# Side-chain swaps in an antibody Fv modelled against FlhD

The starting design was an antibody Fv that had no well-defined position on its target, the flagellar transcriptional regulator FlhD from Bordetella avium. All structures and binding effects described here were computed, not measured.

Target sequence: MNTTDSSLLADIREVNLSYLLLAQRMLRQDHAASMFRLGFSTEVADILMRLSPAQLVKLASSSSVLCRFRFDDYGLLSALTQDVLGGALQQAHATILLAKQPVEEIA

Starting design: VH: QVQLVQSGAEVKKPGASVKVSCKASGYNFLVFYIHWVRQAPGQGLEWMGWIFPILGDTNYAQKVQGRVTMTADTSTSTAYMDLRSLRSDDTAVYYCARRGFGYRLGVWGQGTTVTVSS VL: DIVMTQTPLSLSVTPGQPASISCKSSQSLLDSDGINLLYWYLQKPGQPPQLLIYEASNRFSGVPDRFSGSGSGTDFTLKISRVEAEDVGIYYCMQRLQDPVTFGQGTKVEIK

Numbering is sequential along each chain and follows no antibody scheme. Binder residues are marked VH or VL. Each candidate was compared with the template, the best design up to that point.

## VH I54->Q + VH N59->K

These CDR-H2 swaps put an amide in place of a branched hydrophobe and added a positive charge. Neither original residue had assignable contacts. The candidate ranked lower and, with its placement also uncertain, offered no structural explanation.

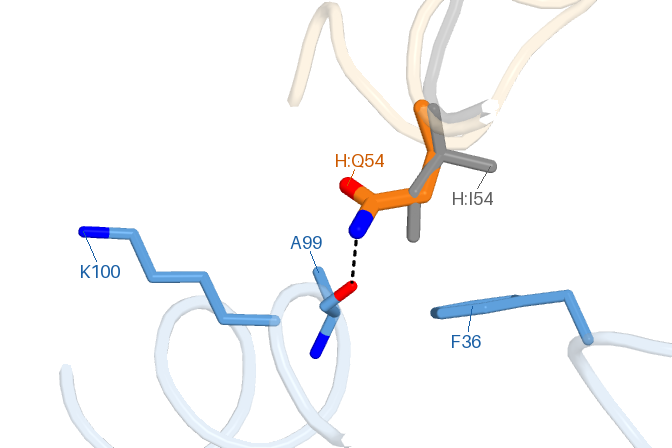
VH I54->Q near FlhD F36, A99 and K100, with the old binder laid onto the new pose (old side chain gray, new orange, target blue). These views use one predicted model apiece and draw its polar contacts as dashes; the text goes by what most predictions agree on, which may be fewer bonds.

## VH F52->N + VL D99->L

An aromatic ring in CDR-H2 became a small amide, and an acid in CDR-L3 became leucine. The ranking was essentially unchanged. The Fv still lacked a reliable pose, and neither swap was kept.

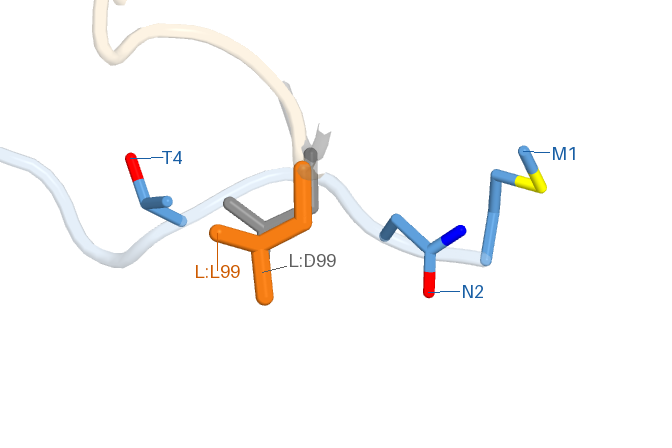
VL D99->L beside FlhD M1, N2 and T4.

## VH Y103->G + VL R96->N

CDR-H3 lost a tyrosine ring and CDR-L3 a positive charge, neither with known partners. This candidate came out about level with the template. Its position remained unresolved, and it was set aside.

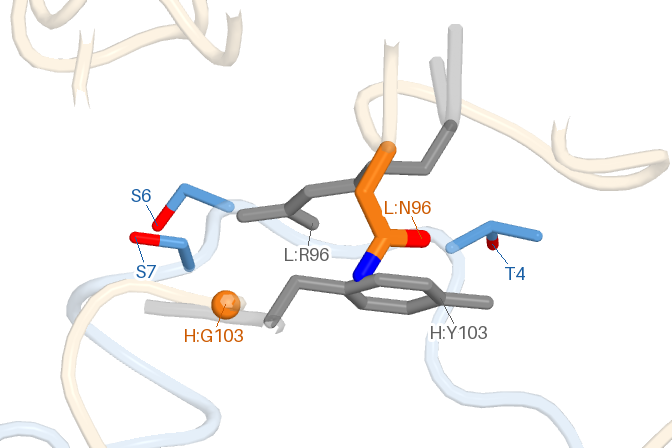
VL R96->N and VH Y103->G with FlhD T4, S6 and S7.

## VH V31->N + VH N59->V

A CDR-H1 position became polar while a CDR-H2 position became hydrophobic. The pair came out behind in the prediction, with no dependable contacts to show why.

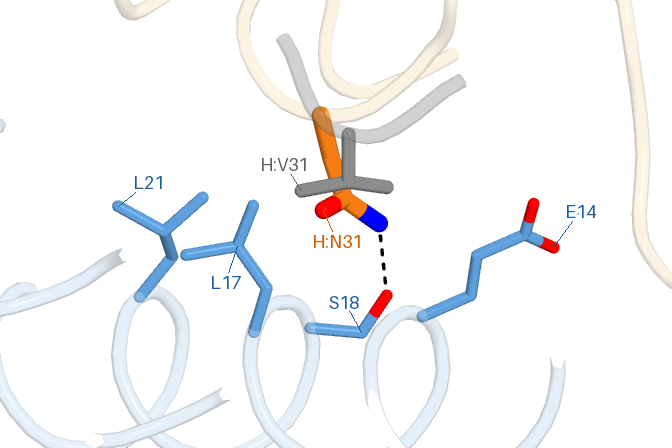
VH V31->N near FlhD E14, L17, S18 and L21.

## VH F32->P + VH F52->Y

Still on the starting design, a CDR-H1 phenylalanine became proline and a CDR-H2 phenylalanine gained a hydroxyl. The modelled interface improved greatly, and this candidate became the template.

The Fv now settled against FlhD's N-terminal loop, the helix that follows it, and a second helix bearing P53, A54 and V57. VH Y52 lay against target V57, while VH P32 made no persistent contact. Proline restricts the backbone and may have shaped CDR-H1 favorably, but the effects of the two swaps could not be separated.

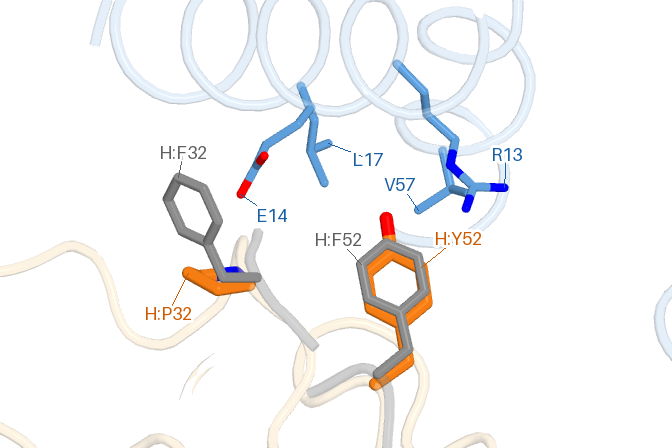
VH F52->Y and VH F32->P with FlhD R13, E14, L17 and V57.

## VH F101->L + VH G102->F

In CDR-H3, VH F101 rested on target D11, E14 and V15, and the VH G102 backbone hydrogen-bonded to target D11. Replacing them with leucine and phenylalanine was predicted to destabilize the complex.

Both positions kept their partners, and new hydrogen bonds reached target M1, R13 and E14. However, VH L30 lost target L21, and VH V31 lost target E14 and L17. The added polar contacts apparently did not repay the lost CDR-H1 packing.

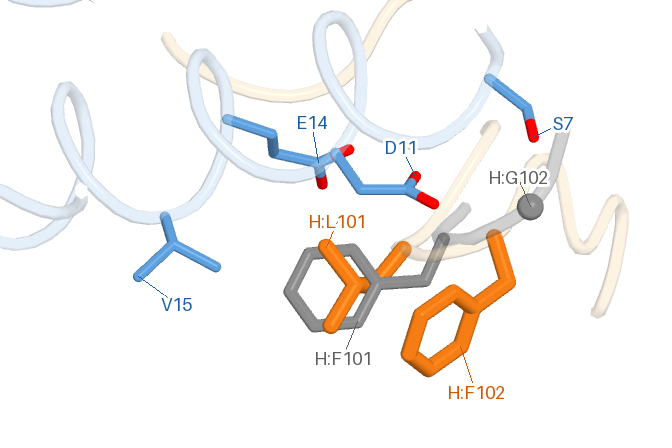
VH F101->L and VH G102->F with FlhD S7, D11, E14 and V15.

## VH L55->K + VL L97->M

Lysine replaced VH L55, which covered target P53, A54 and V57, and methionine replaced VL L97, which grazed target T4. The candidate ranked far lower and lost its defined pose. A charge on that nonpolar patch was a plausible cause, although the VL swap may have contributed.

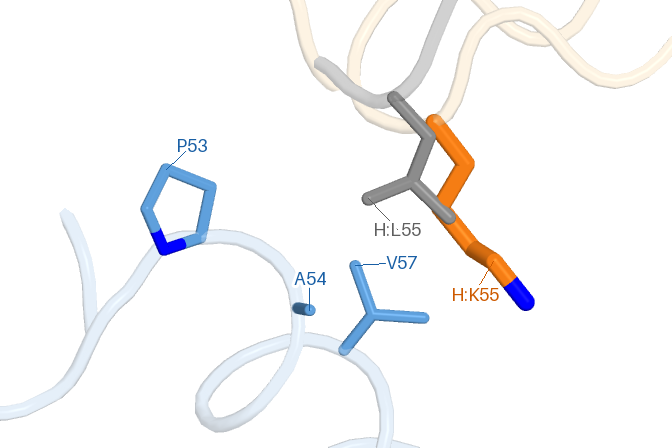
VH L55->K beside FlhD P53, A54 and V57.

## VH R99->Y + VH F101->K

VH R99, close to the similarly charged target R13, became tyrosine. VH F101, on target D11, E14 and V15, became lysine. The modelled interface deteriorated.

VH Y99 only brushed target M1. VH K101 lay against target S7 and D11, leaving E14 and V15, and the VH G102 hydrogen bond disappeared. These losses probably outweighed any relief of repulsion and the new contacts of VH H35 with target M1 and VH V31 with target S18.

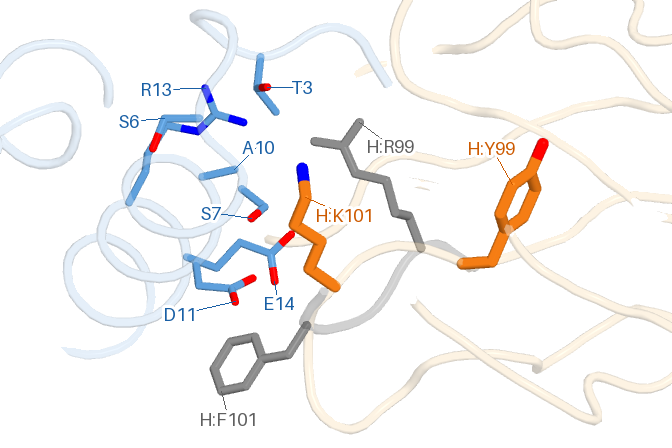
VH F101->K and VH R99->Y amid FlhD residues including S7, D11, R13 and E14.

## VH Y52->D + VL I35->T

An acid replaced the VH Y52 ring on target V57, and threonine replaced VL I35, which lightly touched target S7. The pair was predicted to be severely damaging, and no reliable pose remained. Aspartate likely made a poor neighbor for valine, though it was not tested alone.

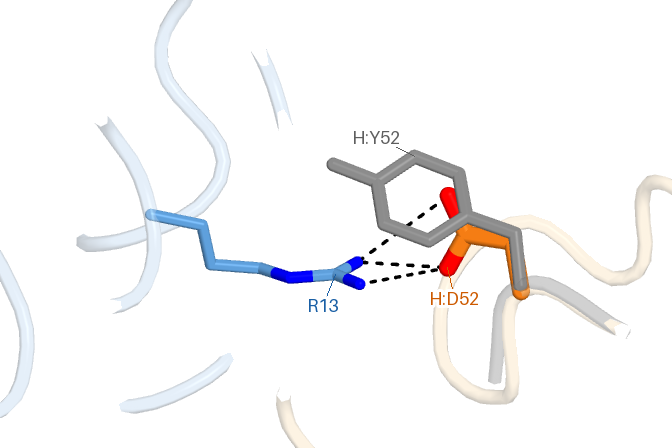
VH Y52->D near FlhD R13, with the old binder laid onto the new pose.

## VL I35->Y

The same CDR-L1 isoleucine, at the edge of target S7, became tyrosine. The swap was predicted to be tolerated, without clear gain, and was not kept. The ring only skimmed target S7 and L8, suggesting a peripheral position. New contacts elsewhere, including VH L55 and VH D57 on target M1, brought no evident benefit.

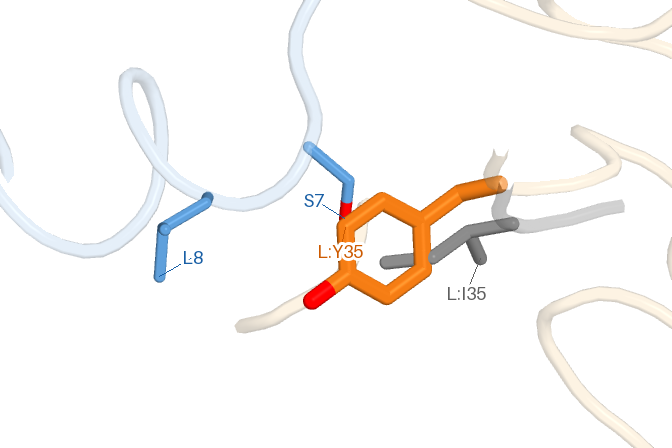
VL I35->Y beside FlhD S7 and L8.

## VH I54->V + VH F101->H

VH I54, which bridged the target helices through L17, L21, P53 and V57, was shortened to valine. VH F101, on target D11, E14 and V15, became the more polar histidine. The candidate came out far behind in the prediction and could not be placed with confidence. Trimming two hydrophobic contacts at once may have left too little to anchor it.

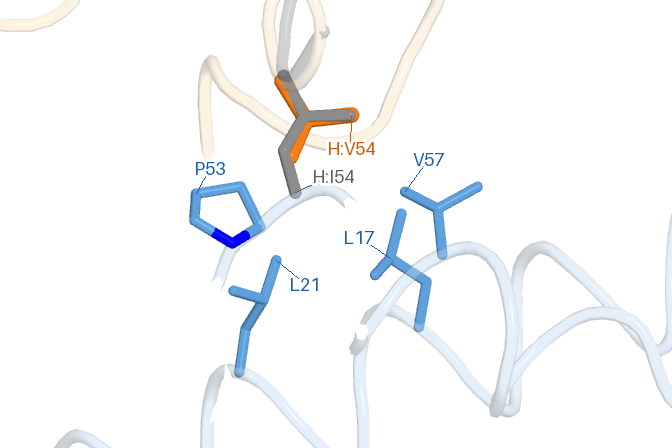
VH I54->V among FlhD L17, L21, P53 and V57.

## VH F101->N + VL L37->H

Asparagine replaced the helix-facing VH F101 ring, and histidine replaced VL L37, which had marginal contact with target D5 and S7. The modelled interface deteriorated sharply, leaving the pose uncertain. Every candidate lacking VH F101 had fallen behind, hinting that the ring mattered, but each carried a second swap.

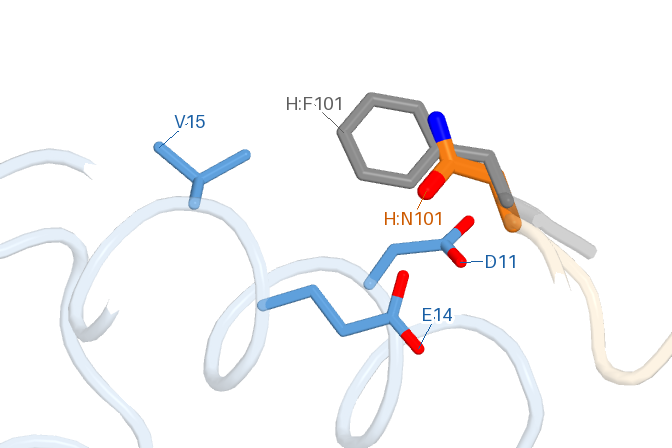
VH F101->N with FlhD D11, E14 and V15.

## VH G102->L + VL D31->Q

Leucine replaced VH G102, whose backbone bonded to target D11, and glutamine replaced VL D31, which hydrogen-bonded to the backbone of target S7. Together they were predicted to destabilize the complex greatly. No settled pose survived, perhaps because the longer side chains disturbed these closely spaced bonds.

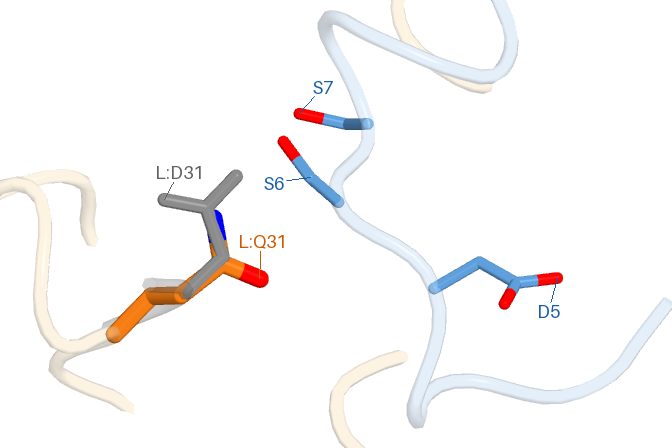
VL D31->Q beside FlhD D5, S6 and S7.

## VH D57->E

This swap lengthened a CDR-H2 acid that had no lasting target contact. The ranking hardly moved, and the template stayed. VH E57 just reached target M1, and VL D99 met target T3. A conservative change at the rim apparently mattered little.

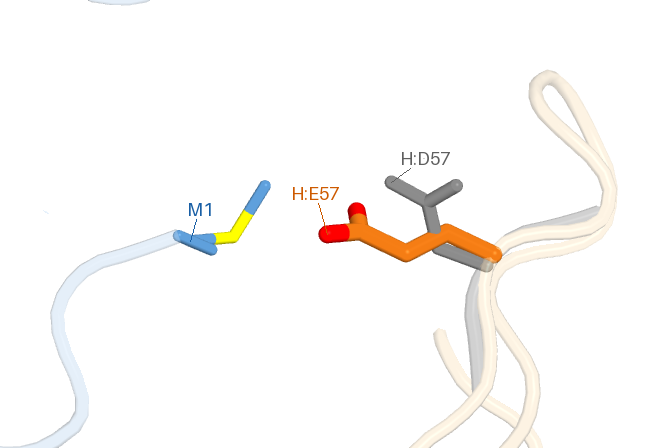
VH D57->E near FlhD M1.

## VH I54->L

Leucine kept the size of VH I54 but moved its branch point within the patch formed by target L17, L21, P53 and V57. The candidate ranked lower.

VH L54 held target L17 and P53 but lost L21 and V57. VH L30 and VH V31 also lost packing on the helix, despite new VH contacts with target M1 and N2. This single swap suggested that the patch selected for shape as well as hydrophobicity.

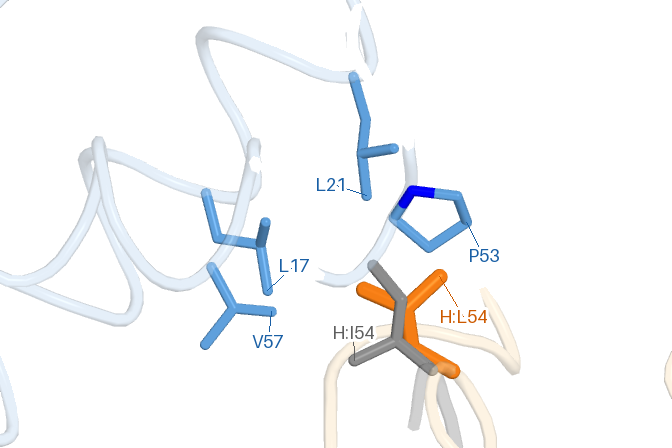
VH I54->L among FlhD L17, L21, P53 and V57.

## VH L55->W

Tryptophan replaced the leucine lying across target P53, A54 and V57. The swap was predicted to be highly damaging, and the Fv no longer had a clear position. The indole was probably too bulky to sit so close to the helix.

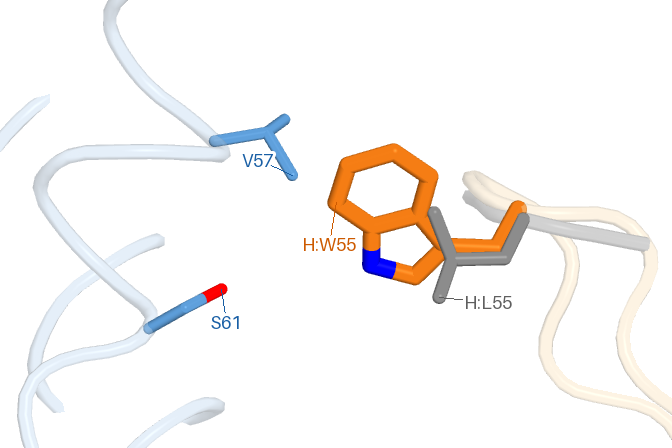
VH L55->W near FlhD V57 and S61, with the old binder laid onto the new pose.

## VL D99->L

This CDR-L3 aspartate, which made no consistent target contact, became leucine, now as a lone swap. The change was predicted to be advantageous and entered the template.

VL L99 packed against target T4 and formed a backbone-to-backbone hydrogen bond with target N2. VL R96 gained hydrogen bonds to target T4, and VL D31 contacted target S6. Leucine may have let the N-terminal loop lie closer to VL. The swap had shown no benefit earlier, when it accompanied VH F52->N in a design without a defined pose.

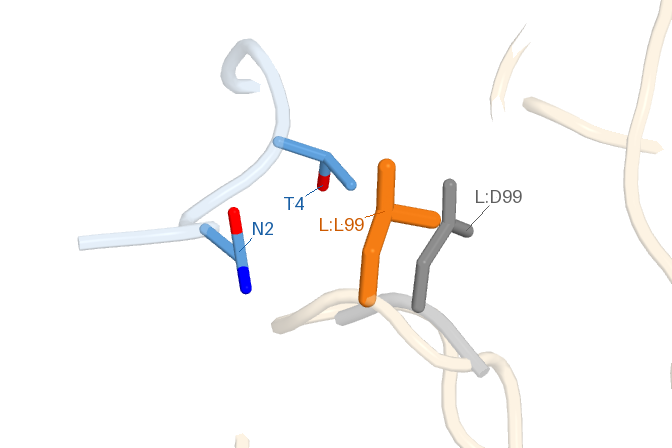
VL D99->L beside FlhD N2 and T4.

## VH Y52->F + VL R96->N

VH Y52, on target V57, reverted to phenylalanine. VL R96, hydrogen-bonded to target T4 and the D5 backbone, became asparagine. The candidate came out ahead in the prediction, and both swaps were kept.

VH F52 reached target L17 as well as V57, VL N96 hydrogen-bonded to target N2, and VH Y103 gained packing against target N2, S7 and A10. Some VL contacts with target T4, S6 and S7 were lost. The gain could have come from the less polar ring, a rearranged N-terminal loop, or both.

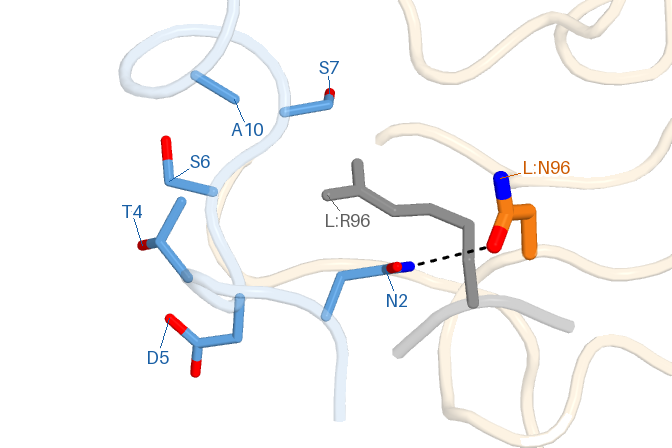
VL R96->N with FlhD N2, T4, D5, S6, S7 and A10.

## The final design: VH F32->P + VL R96->N + VL D99->L

That candidate was the best overall and ranked far higher than the start, although confidence in its predicted interface was only moderate.

Final design: VH: QVQLVQSGAEVKKPGASVKVSCKASGYNFLVPYIHWVRQAPGQGLEWMGWIFPILGDTNYAQKVQGRVTMTADTSTSTAYMDLRSLRSDDTAVYYCARRGFGYRLGVWGQGTTVTVSS VL: DIVMTQTPLSLSVTPGQPASISCKSSQSLLDSDGINLLYWYLQKPGQPPQLLIYEASNRFSGVPDRFSGSGSGTDFTLKISRVEAEDVGIYYCMQNLQLPVTFGQGTKVEIK

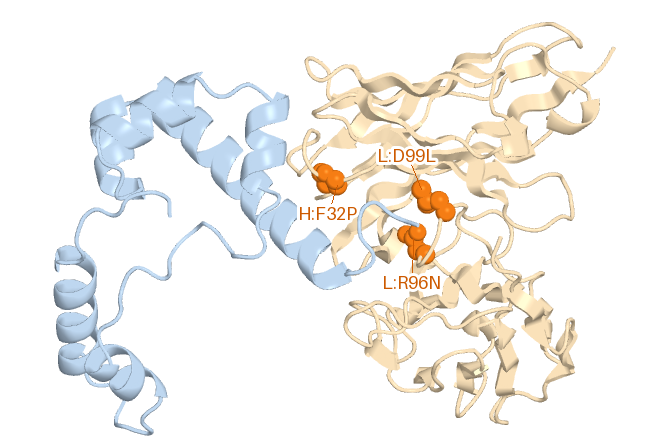
The final complex, with FlhD pale blue, the binder pale orange and side chains that differ from the start as orange spheres.

The predictions favored closely fitted hydrophobic side chains on the FlhD patch of L17, L21, P53, A54 and V57: an aromatic ring at VH 52, isoleucine at VH 54 and leucine at VH 55, flanked by VH L30 and VH V31. Near target D11 and V15, they favored VH F101 for packing and VH G102 for its backbone hydrogen bond. Proline at VH 32 accompanied the defined pose and may have helped indirectly.

Along FlhD's N-terminal residues, the predictions favored leucine over aspartate at VL 99, alongside hydrogen-bonding side chains at VL D31, VL N96 and VH Y103. They disfavored altered branching at VH 54 and a bulky ring at VH 55. Paired swaps argued, less directly, against charge at VH 52 or VH 55, replacing VH F101 and enlarging VH G102.